Side-chain swaps in a minibinder against a polyisoprenoid-binding protein

The target is a polyisoprenoid-binding protein from Xanthomonadaceae.

Target sequence: MHLHRQRPTRWVAVLAAFCAVAAGCAQMPSRPATTAPSVAGAAMPSAPPAHPDARSHAIDPVHSRIAIAVDHAGFSKAIGTVSGTTGTLQLVPGSWEGAHVEARIPLSRLDFGDEAWNRAIAARGLLDTGRHPEAVFRSTRIEPLDAGRARIHGELTLQGMTRDVVLEAVRNAERRYPLPPFRHTVGFSATTTLSRAEFGSTAWSSLVGDAVEVRIELEAAR

Starting binder sequence: GIADEIKDAIEARDALRLIADLYEWHDLYHAGLAKEKLEDVEAIIREGFANNPKVRDEILEFLRS

Modelled complex:
Amino acid sequence: MHLHRQRPTRWVAVLAAFCAVAAGCAQMPSRPATTAPSVAGAAMPSAPPAHPDARSHAIDPVHSRIAIAVDHAGFSKAIGTVSGTTGTLQLVPGSWEGAHVEARIPLSRLDFGDEAWNRAIAARGLLDTGRHPEAVFRSTRIEPLDAGRARIHGELTLQGMTRDVVLEAVRNAERRYPLPPFRHTVGFSATTTLSRAEFGSTAWSSLVGDAVEVRIELEAAR
Amino acid sequence: GIADEIKDAIEARDALRLIADLYEWHDLYHAGLAKEKLEDVEAIIREGFANNPKVRDEILEFLRS
């Protein structure tokens, strides 16, 4: 039995097109301080002060997981997971007030448990992880449903395209972790369903379904 | 070869493996390194998907791209 080596991310060509901004337009009507740069992946505010009582937590990339499921030829779902999500979570303790999340999801770590499947999903026309190795989520509005549940509205950038998505979130716990150094930790579960076509992933539509079911388990600590 | 892997993926009804094999052959073909000719792969697809023209035509379009 041999471990199949996962290729390192050397196929990840992060060529951020940093200069889509008309930076040399010193002449003409200076656009007011530049319309927000059209550069994909524009800088995300790492910790916007949405509420004076909000506390910033670091997403734990070891104890956070995202699972996705997509229809496989109408017979079953292909299931994969992503480890290594990083980012920040702002929250007023015990409340949804001031809640804000920014996450970076390393798609190169997506694993379907089969090397051929991982290559297929990473390919051009599906996720194209060589050109777009990272998904980025930024919340824009939190819609509390009750003390333990909320809809998290946000923007997902995937394959260089940004779309509004809604997460159905549950706050599972908010307390000190039971192991040293006993950091104050919050835990969440969330789900959503995406359309891959909305992000430009339209290849193989006769073999791979459009709906991508997403399940998120997340821990963040301060 | 990859042609045999393509046939095997079709028989196994493994859509994701089939896609992976098609990309592998396609990359090798455009690099001038493929062992199988385009027409040989096309014949496999026409035979394997004779009764599924939507899938057949999508794959043939890919092979020719």

All structures and binding outcomes here were predicted by computation, and none has been measured.

The first mutant carried the binder swaps R17L and E58H. R17, in helix 2, lay against the target's A116. E58, in helix 4, rested on the target's W204 and hydrogen-bonded to the backbone of W204, S205 and S206 and to the S206 side chain. The mutant ranked far worse, and no reliable pose was found. Histidine probably could not reproduce the carboxylate's hydrogen bonds, though R17L may have contributed. The starting sequence remained the working design, the one each new mutant was built on and compared with.

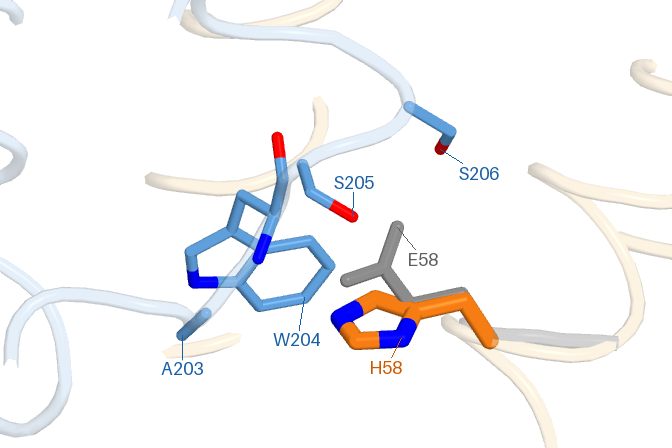
E58H on the earlier pose near the target's W204, S205 and S206, with the old side chain gray, the new one orange and target residues blue. Only one of the repeated predictions is pictured each time, with dashes for its possible hydrogen bonds; the text counts only contacts that most of the models share.

Next came A15K and L16F, in helix 2. A15 touched the target's H72 and L207, with a backbone hydrogen bond to H72, while L16 sat against H72, W117 and I121. This was a better predicted binder and became the working design. K15 kept only the L207 contact, but F16 retained the leucine's partners and added A78, A120 and V208. The larger ring plausibly filled this mostly nonpolar patch more completely, although neither swap was made alone.

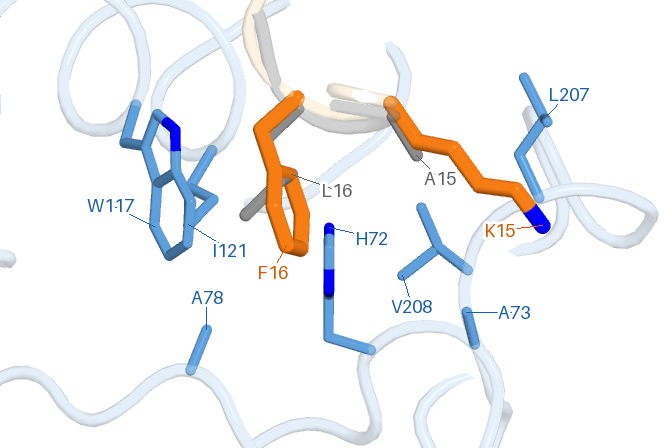
A15K and L16F with the target's H72, W117, I121, L207 and V208.

I19M and L22F changed two nonpolar residues of helix 2. I19 nestled among the target's A120, W204 and L207, and L22 leaned on W204. The predicted effect was strongly negative, with no dependable placement of the binder. Both swaps preserved hydrophobicity, so shape may have been the problem: methionine is longer and more flexible than isoleucine, and phenylalanine is bulkier than leucine.

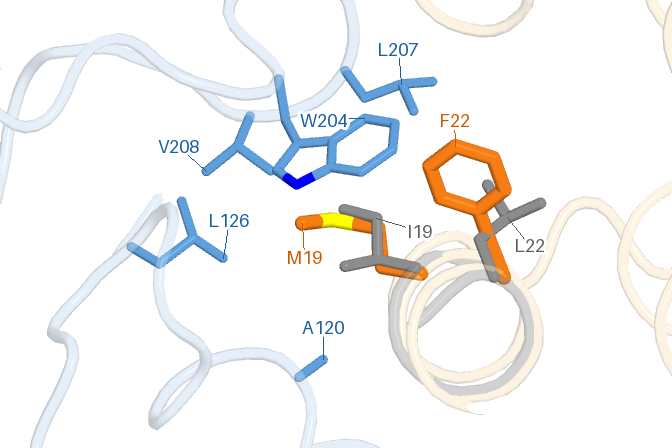
I19M and L22F on the earlier pose, near the target's A120, W204 and L207.

D27Q was combined with E58Y. D27, in helix 2, formed a salt bridge with the target's R124, and E58 held its hydrogen bonds to W204 through S206. The result was a much poorer predicted binder whose pose was uncertain. Each swap removed a negative charge from a polar contact, and either loss could have mattered.

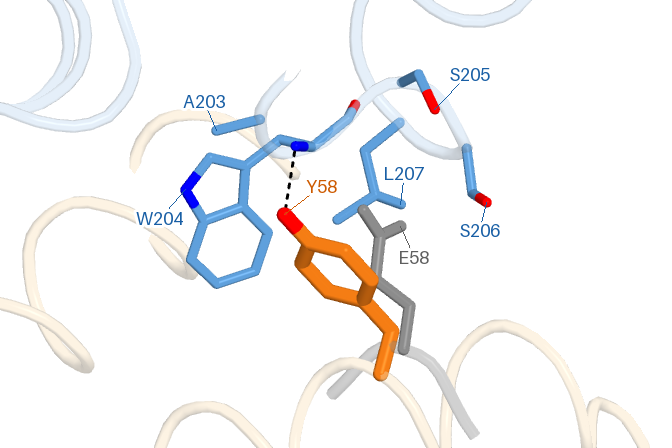
E58Y beside the target's W204, S205 and S206.

Another mutant paired A20P with K54R. A20, within helix 2, touched the target's A116 and A120, and K54, in helix 4, lay against S206. It ranked worse and could not be placed with confidence. Proline lacks the backbone NH that a helix uses for hydrogen bonding, making it a likelier cause than the conservative lysine-to-arginine swap.

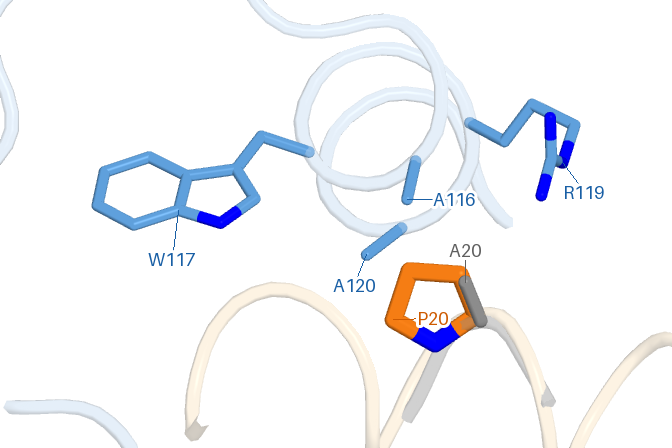
A20P on the earlier pose, near the target's A116 and A120.

K15E and I19P replaced a lysine resting on the target's L207 and the isoleucine among A120, W204 and L207. Their predicted effect was large and negative, and no clear pose emerged. Proline may have both distorted helix 2 and removed nonpolar packing. The effect of reversing the charge at 15 could not be separated from this.

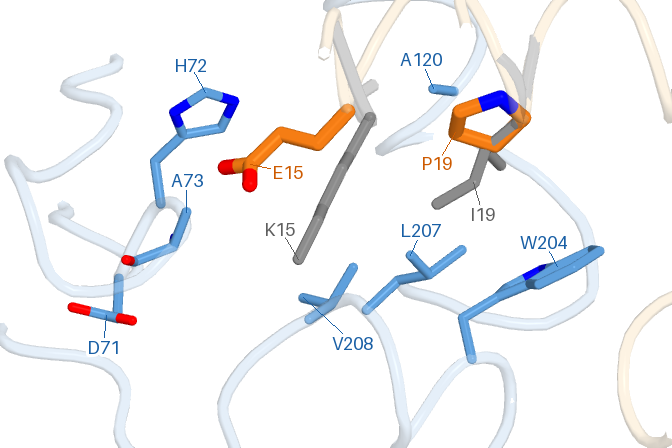
K15E and I19P on the earlier pose, near the target's H72, A120, W204 and L207.

F16L restored the original leucine, this time alongside I19M. F16 spanned the target's H72, A78, W117, A120, I121 and V208, and I19 shared A120 with it. The mutant ranked far worse, without a trustworthy pose. The two residues sit about one helical turn apart, so changing both may have loosened a continuous nonpolar surface.

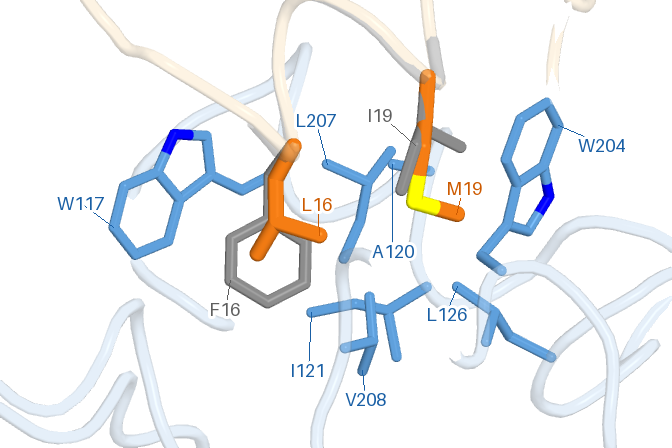
F16L and I19M on the earlier pose, near the target's W117, A120, I121 and W204.

F16T and R17F altered the ring lying against the target's W117 and I121 and the arginine beside A116. This was a far poorer predicted binder, and its position on the target was unresolved. Threonine is small and partly polar, and probably left much of the patch uncovered. A ring at 17 would point in another direction and was unlikely to compensate.

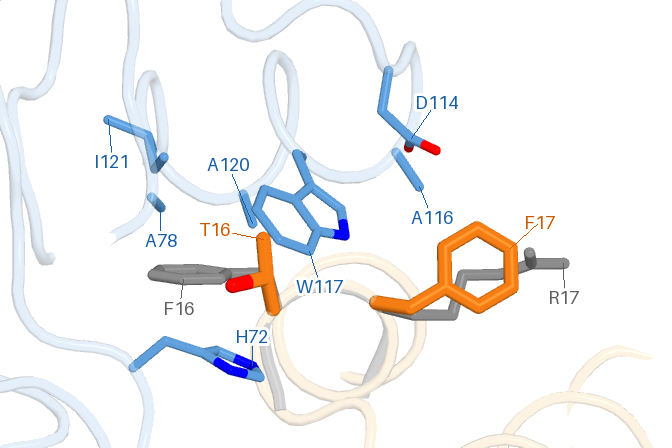
F16T and R17F on the earlier pose, near the target's A116, W117 and I121.

F16L was also combined with F62I. F16 covered the patch around the target's W117, while F62, in helix 4, pressed on W204. The predicted effect was strongly negative, with no convincing pose. Each swap exchanged an aromatic ring next to a target tryptophan for a smaller side chain. Leucine at 16 had supported a pose in the starting design, so its return alone may not explain the result.

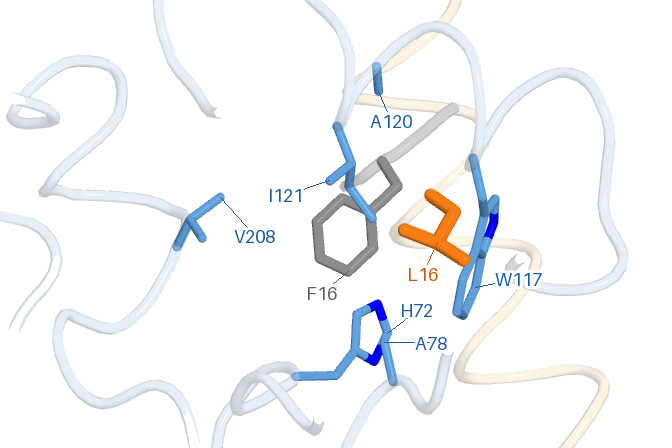
F16L on the earlier pose, near the target's H72, W117, I121 and V208.

A20V came with Y23M. A20 faced the target's A116 and A120. Y23, further along helix 2, touched A123, R124 and W204 and hydrogen-bonded to W204. The pair ranked worse and gave no reliable pose. Valine branches close to the backbone and favors helices less than alanine does, while methionine lacks the tyrosine's ring and hydroxyl, but the cause remained open.

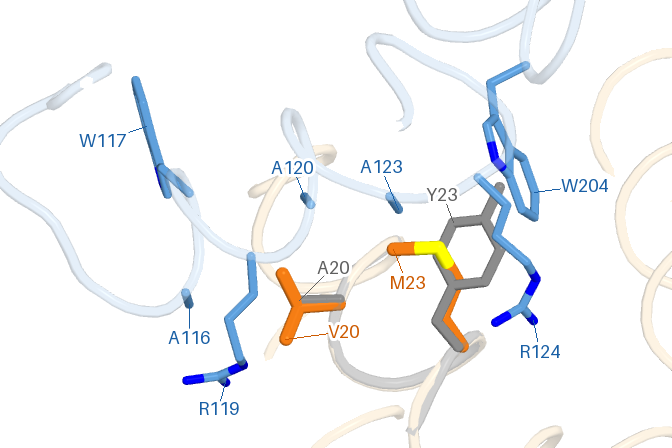
A20V and Y23M on the earlier pose, near the target's A116, A120, R124 and W204.

The single swap K15F replaced the lysine lying on the target's L207. The predicted effect was about neutral, and the working design kept K15. F15 touched H72, A73 and L207 and recovered the backbone hydrogen bond to H72. Extra contacts thus brought no clear gain, and the position seemed to accept quite different side chains.

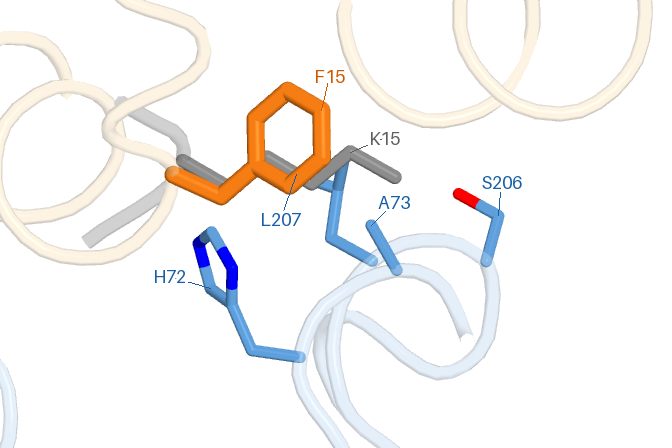
K15F with the target's H72, A73 and L207.

A20D, also made alone, replaced the alanine against the target's A116 and A120. The mutant ranked better and became the working design. D20 gave up the A120 contact but kept A116, and it met R119 in a salt bridge. The gain can be assigned to this swap, and the likely reason is that the short acidic side chain paired with a positive charge that alanine had left unused.

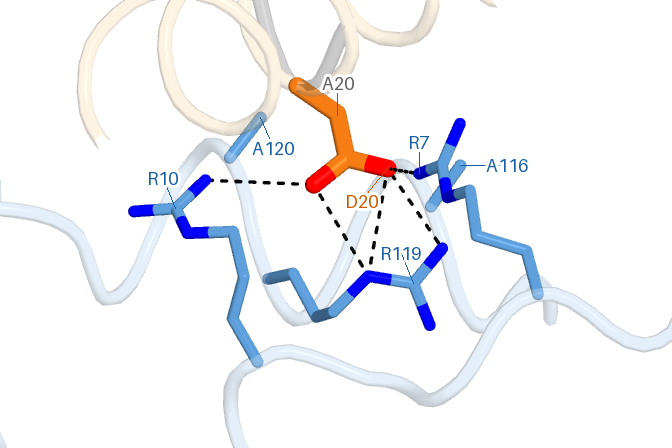
A20D, with the old binder laid onto the new pose, near the target's A116, R119 and A120.

Y23N was paired with V41I. Y23 touched the target's A123, R124 and W204 and hydrogen-bonded to W204 and the R124 backbone, whereas V41, in helix 3, had no lasting target contact. This was a better predicted binder, and both swaps were carried forward. N23 only grazed A120, A123 and W204, I41 made no consistent contact, and the salt bridge from the binder's D27 to R124 disappeared. The contacts do not explain the gain, but they suggest that the tyrosine's interactions and that bridge were dispensable.

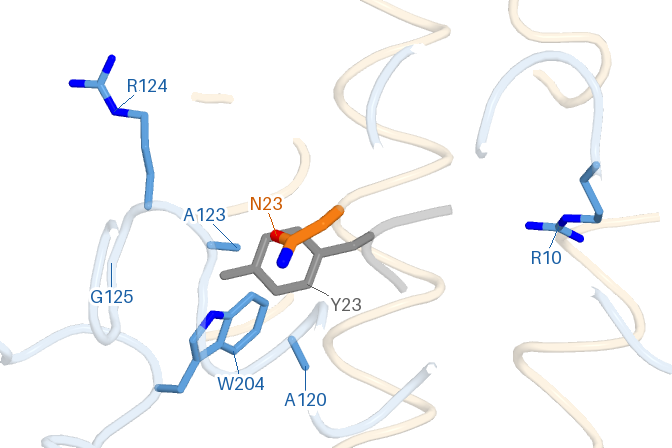
Y23N with the target's A120, A123, R124 and W204.

D20Q and E58K changed the aspartate paired with the target's R119 and the glutamate bonded to W204 through S206. The predicted effect was heavily negative, and the binder had no well-defined pose. Glutamine cannot form a salt bridge, and lysine donates hydrogen bonds where glutamate accepts them, so both polar attachments were probably compromised.

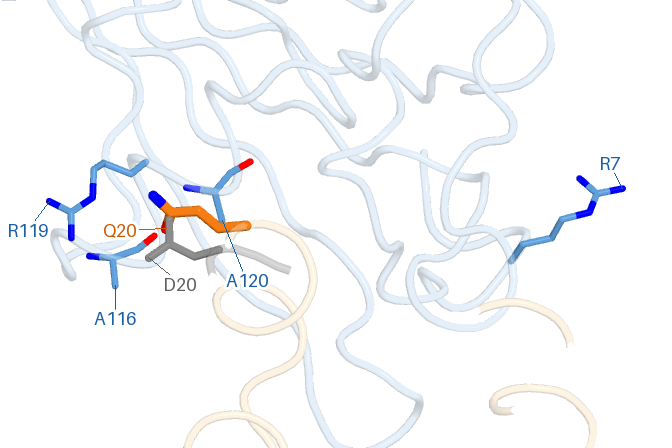
D20Q near the target's A116, R119 and A120.

D21A, in helix 2, and F49Y, in helix 3, changed residues that made no consistent contact with the target. The mutant ranked better and took over as the working design. Neither new residue gained a steady contact, so direct interactions do not account for the result. Alanine favors helices more than aspartate does and may have steadied helix 2, but F49Y could also have been responsible.

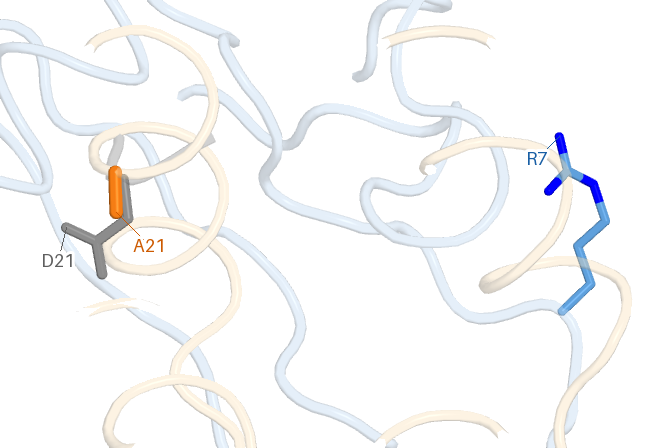
D21A with the target's R7.

D20T and E58I put uncharged, branched side chains in place of the acids that engaged the target's R119 and its W204 to S206 stretch. The outcome was a much poorer predicted binder with no credible pose. Threonine offers the arginine no countercharge, and an isoleucine side chain cannot hydrogen-bond at all. Either loss, or both, might explain the drop.

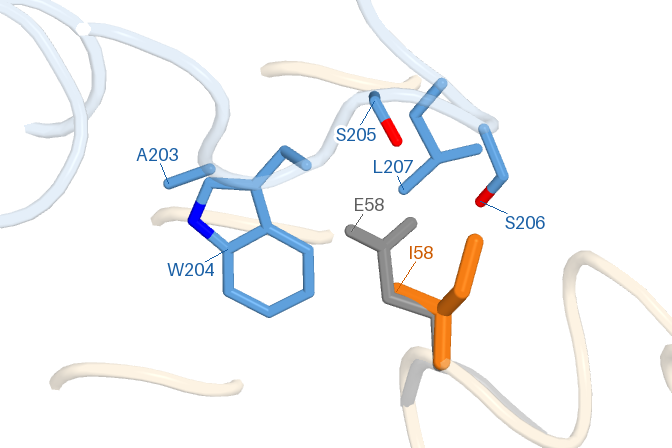
E58I on the earlier pose, near the target's W204, S205 and S206.

E58D, on its own, shortened by one carbon the glutamate that rested on the target's W204 and bonded to the backbone of W204 through S206. It ranked worse, and E58 was retained. D58 still touched and hydrogen-bonded to S206 but lost the backbone bonds and the W204 contact. With charge unchanged, reach was the likely issue. The target's S205 begins a short helix, and exposed NH groups at a helix's start suit a well-placed carboxylate. This reading also fits the histidine, tyrosine, lysine and isoleucine mutants at 58, none of which had that group.

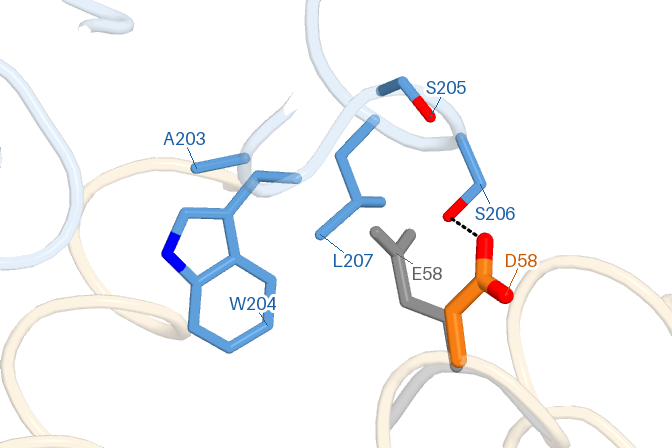
E58D with the target's W204, S205, S206 and L207.

I19V and I59A trimmed two isoleucines. I19 sat among the target's A120, W204 and L207, while I59, in helix 4, only brushed W204 and L207. The predicted effect was large and negative, and the pose was left uncertain. The smaller side chains may have opened a gap at the interface or weakened the binder's own core. Neither was kept.

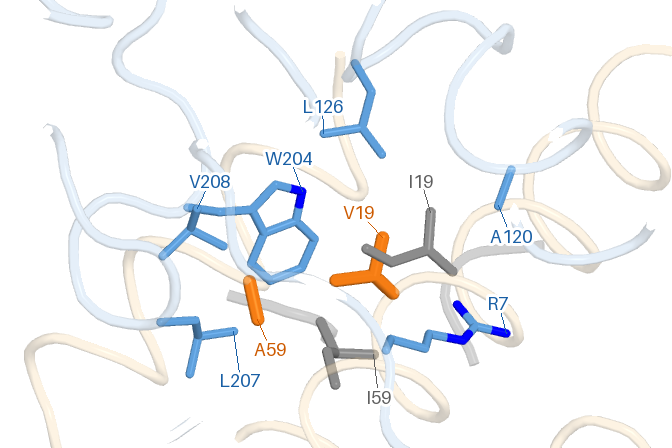
I19V and I59A near the target's A120, W204 and L207.

The best design overall was the one produced by the D21A and F49Y mutant. It carried A15K, L16F, A20D, D21A, Y23N, V41I and F49Y, ranked far better than the start, and had a confidently predicted interface.

Final binder sequence: GIADEIKDAIEARDKFRLIDALNEWHDLYHAGLAKEKLEDIEAIIREGYANNPKVRDEILEFLRS

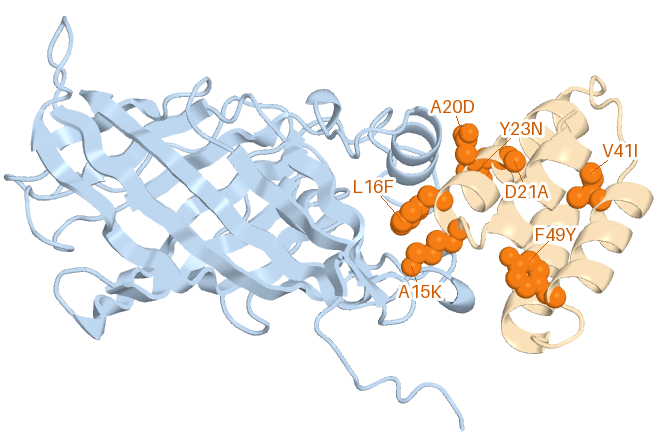
The whole final complex, with the target pale blue, the binder pale orange and side chains that differ from the start as orange spheres.

The predictions favor a binder that covers the target's W117, A120, I121, W204, L207 and V208 with closely fitted nonpolar side chains. Phenylalanine at binder position 16 and isoleucine at 19 formed the center of that surface, with L22 and F62 on W204 and V55 on L207. Every mutant that replaced F16 or I19 ranked far worse, although each carried a second swap.

The clearest evidence concerns two acids. The predictions favor aspartate at binder position 20, facing the target's R119, and glutamate at 58, long enough to reach the backbone of W204 through S206. Position 15 accepted lysine or phenylalanine, and 23 did not need a large ring. In the final model, the binder's R17 also paired with the target's D114, D14 hydrogen-bonded to W117, and K15 bonded to the backbone of D71 and L207, though the value of these bonds was not isolated.

The predictions argue against shortening E58 and, less directly, against removing either acid, putting proline in helix 2, or shrinking or reshaping the central nonpolar side chains.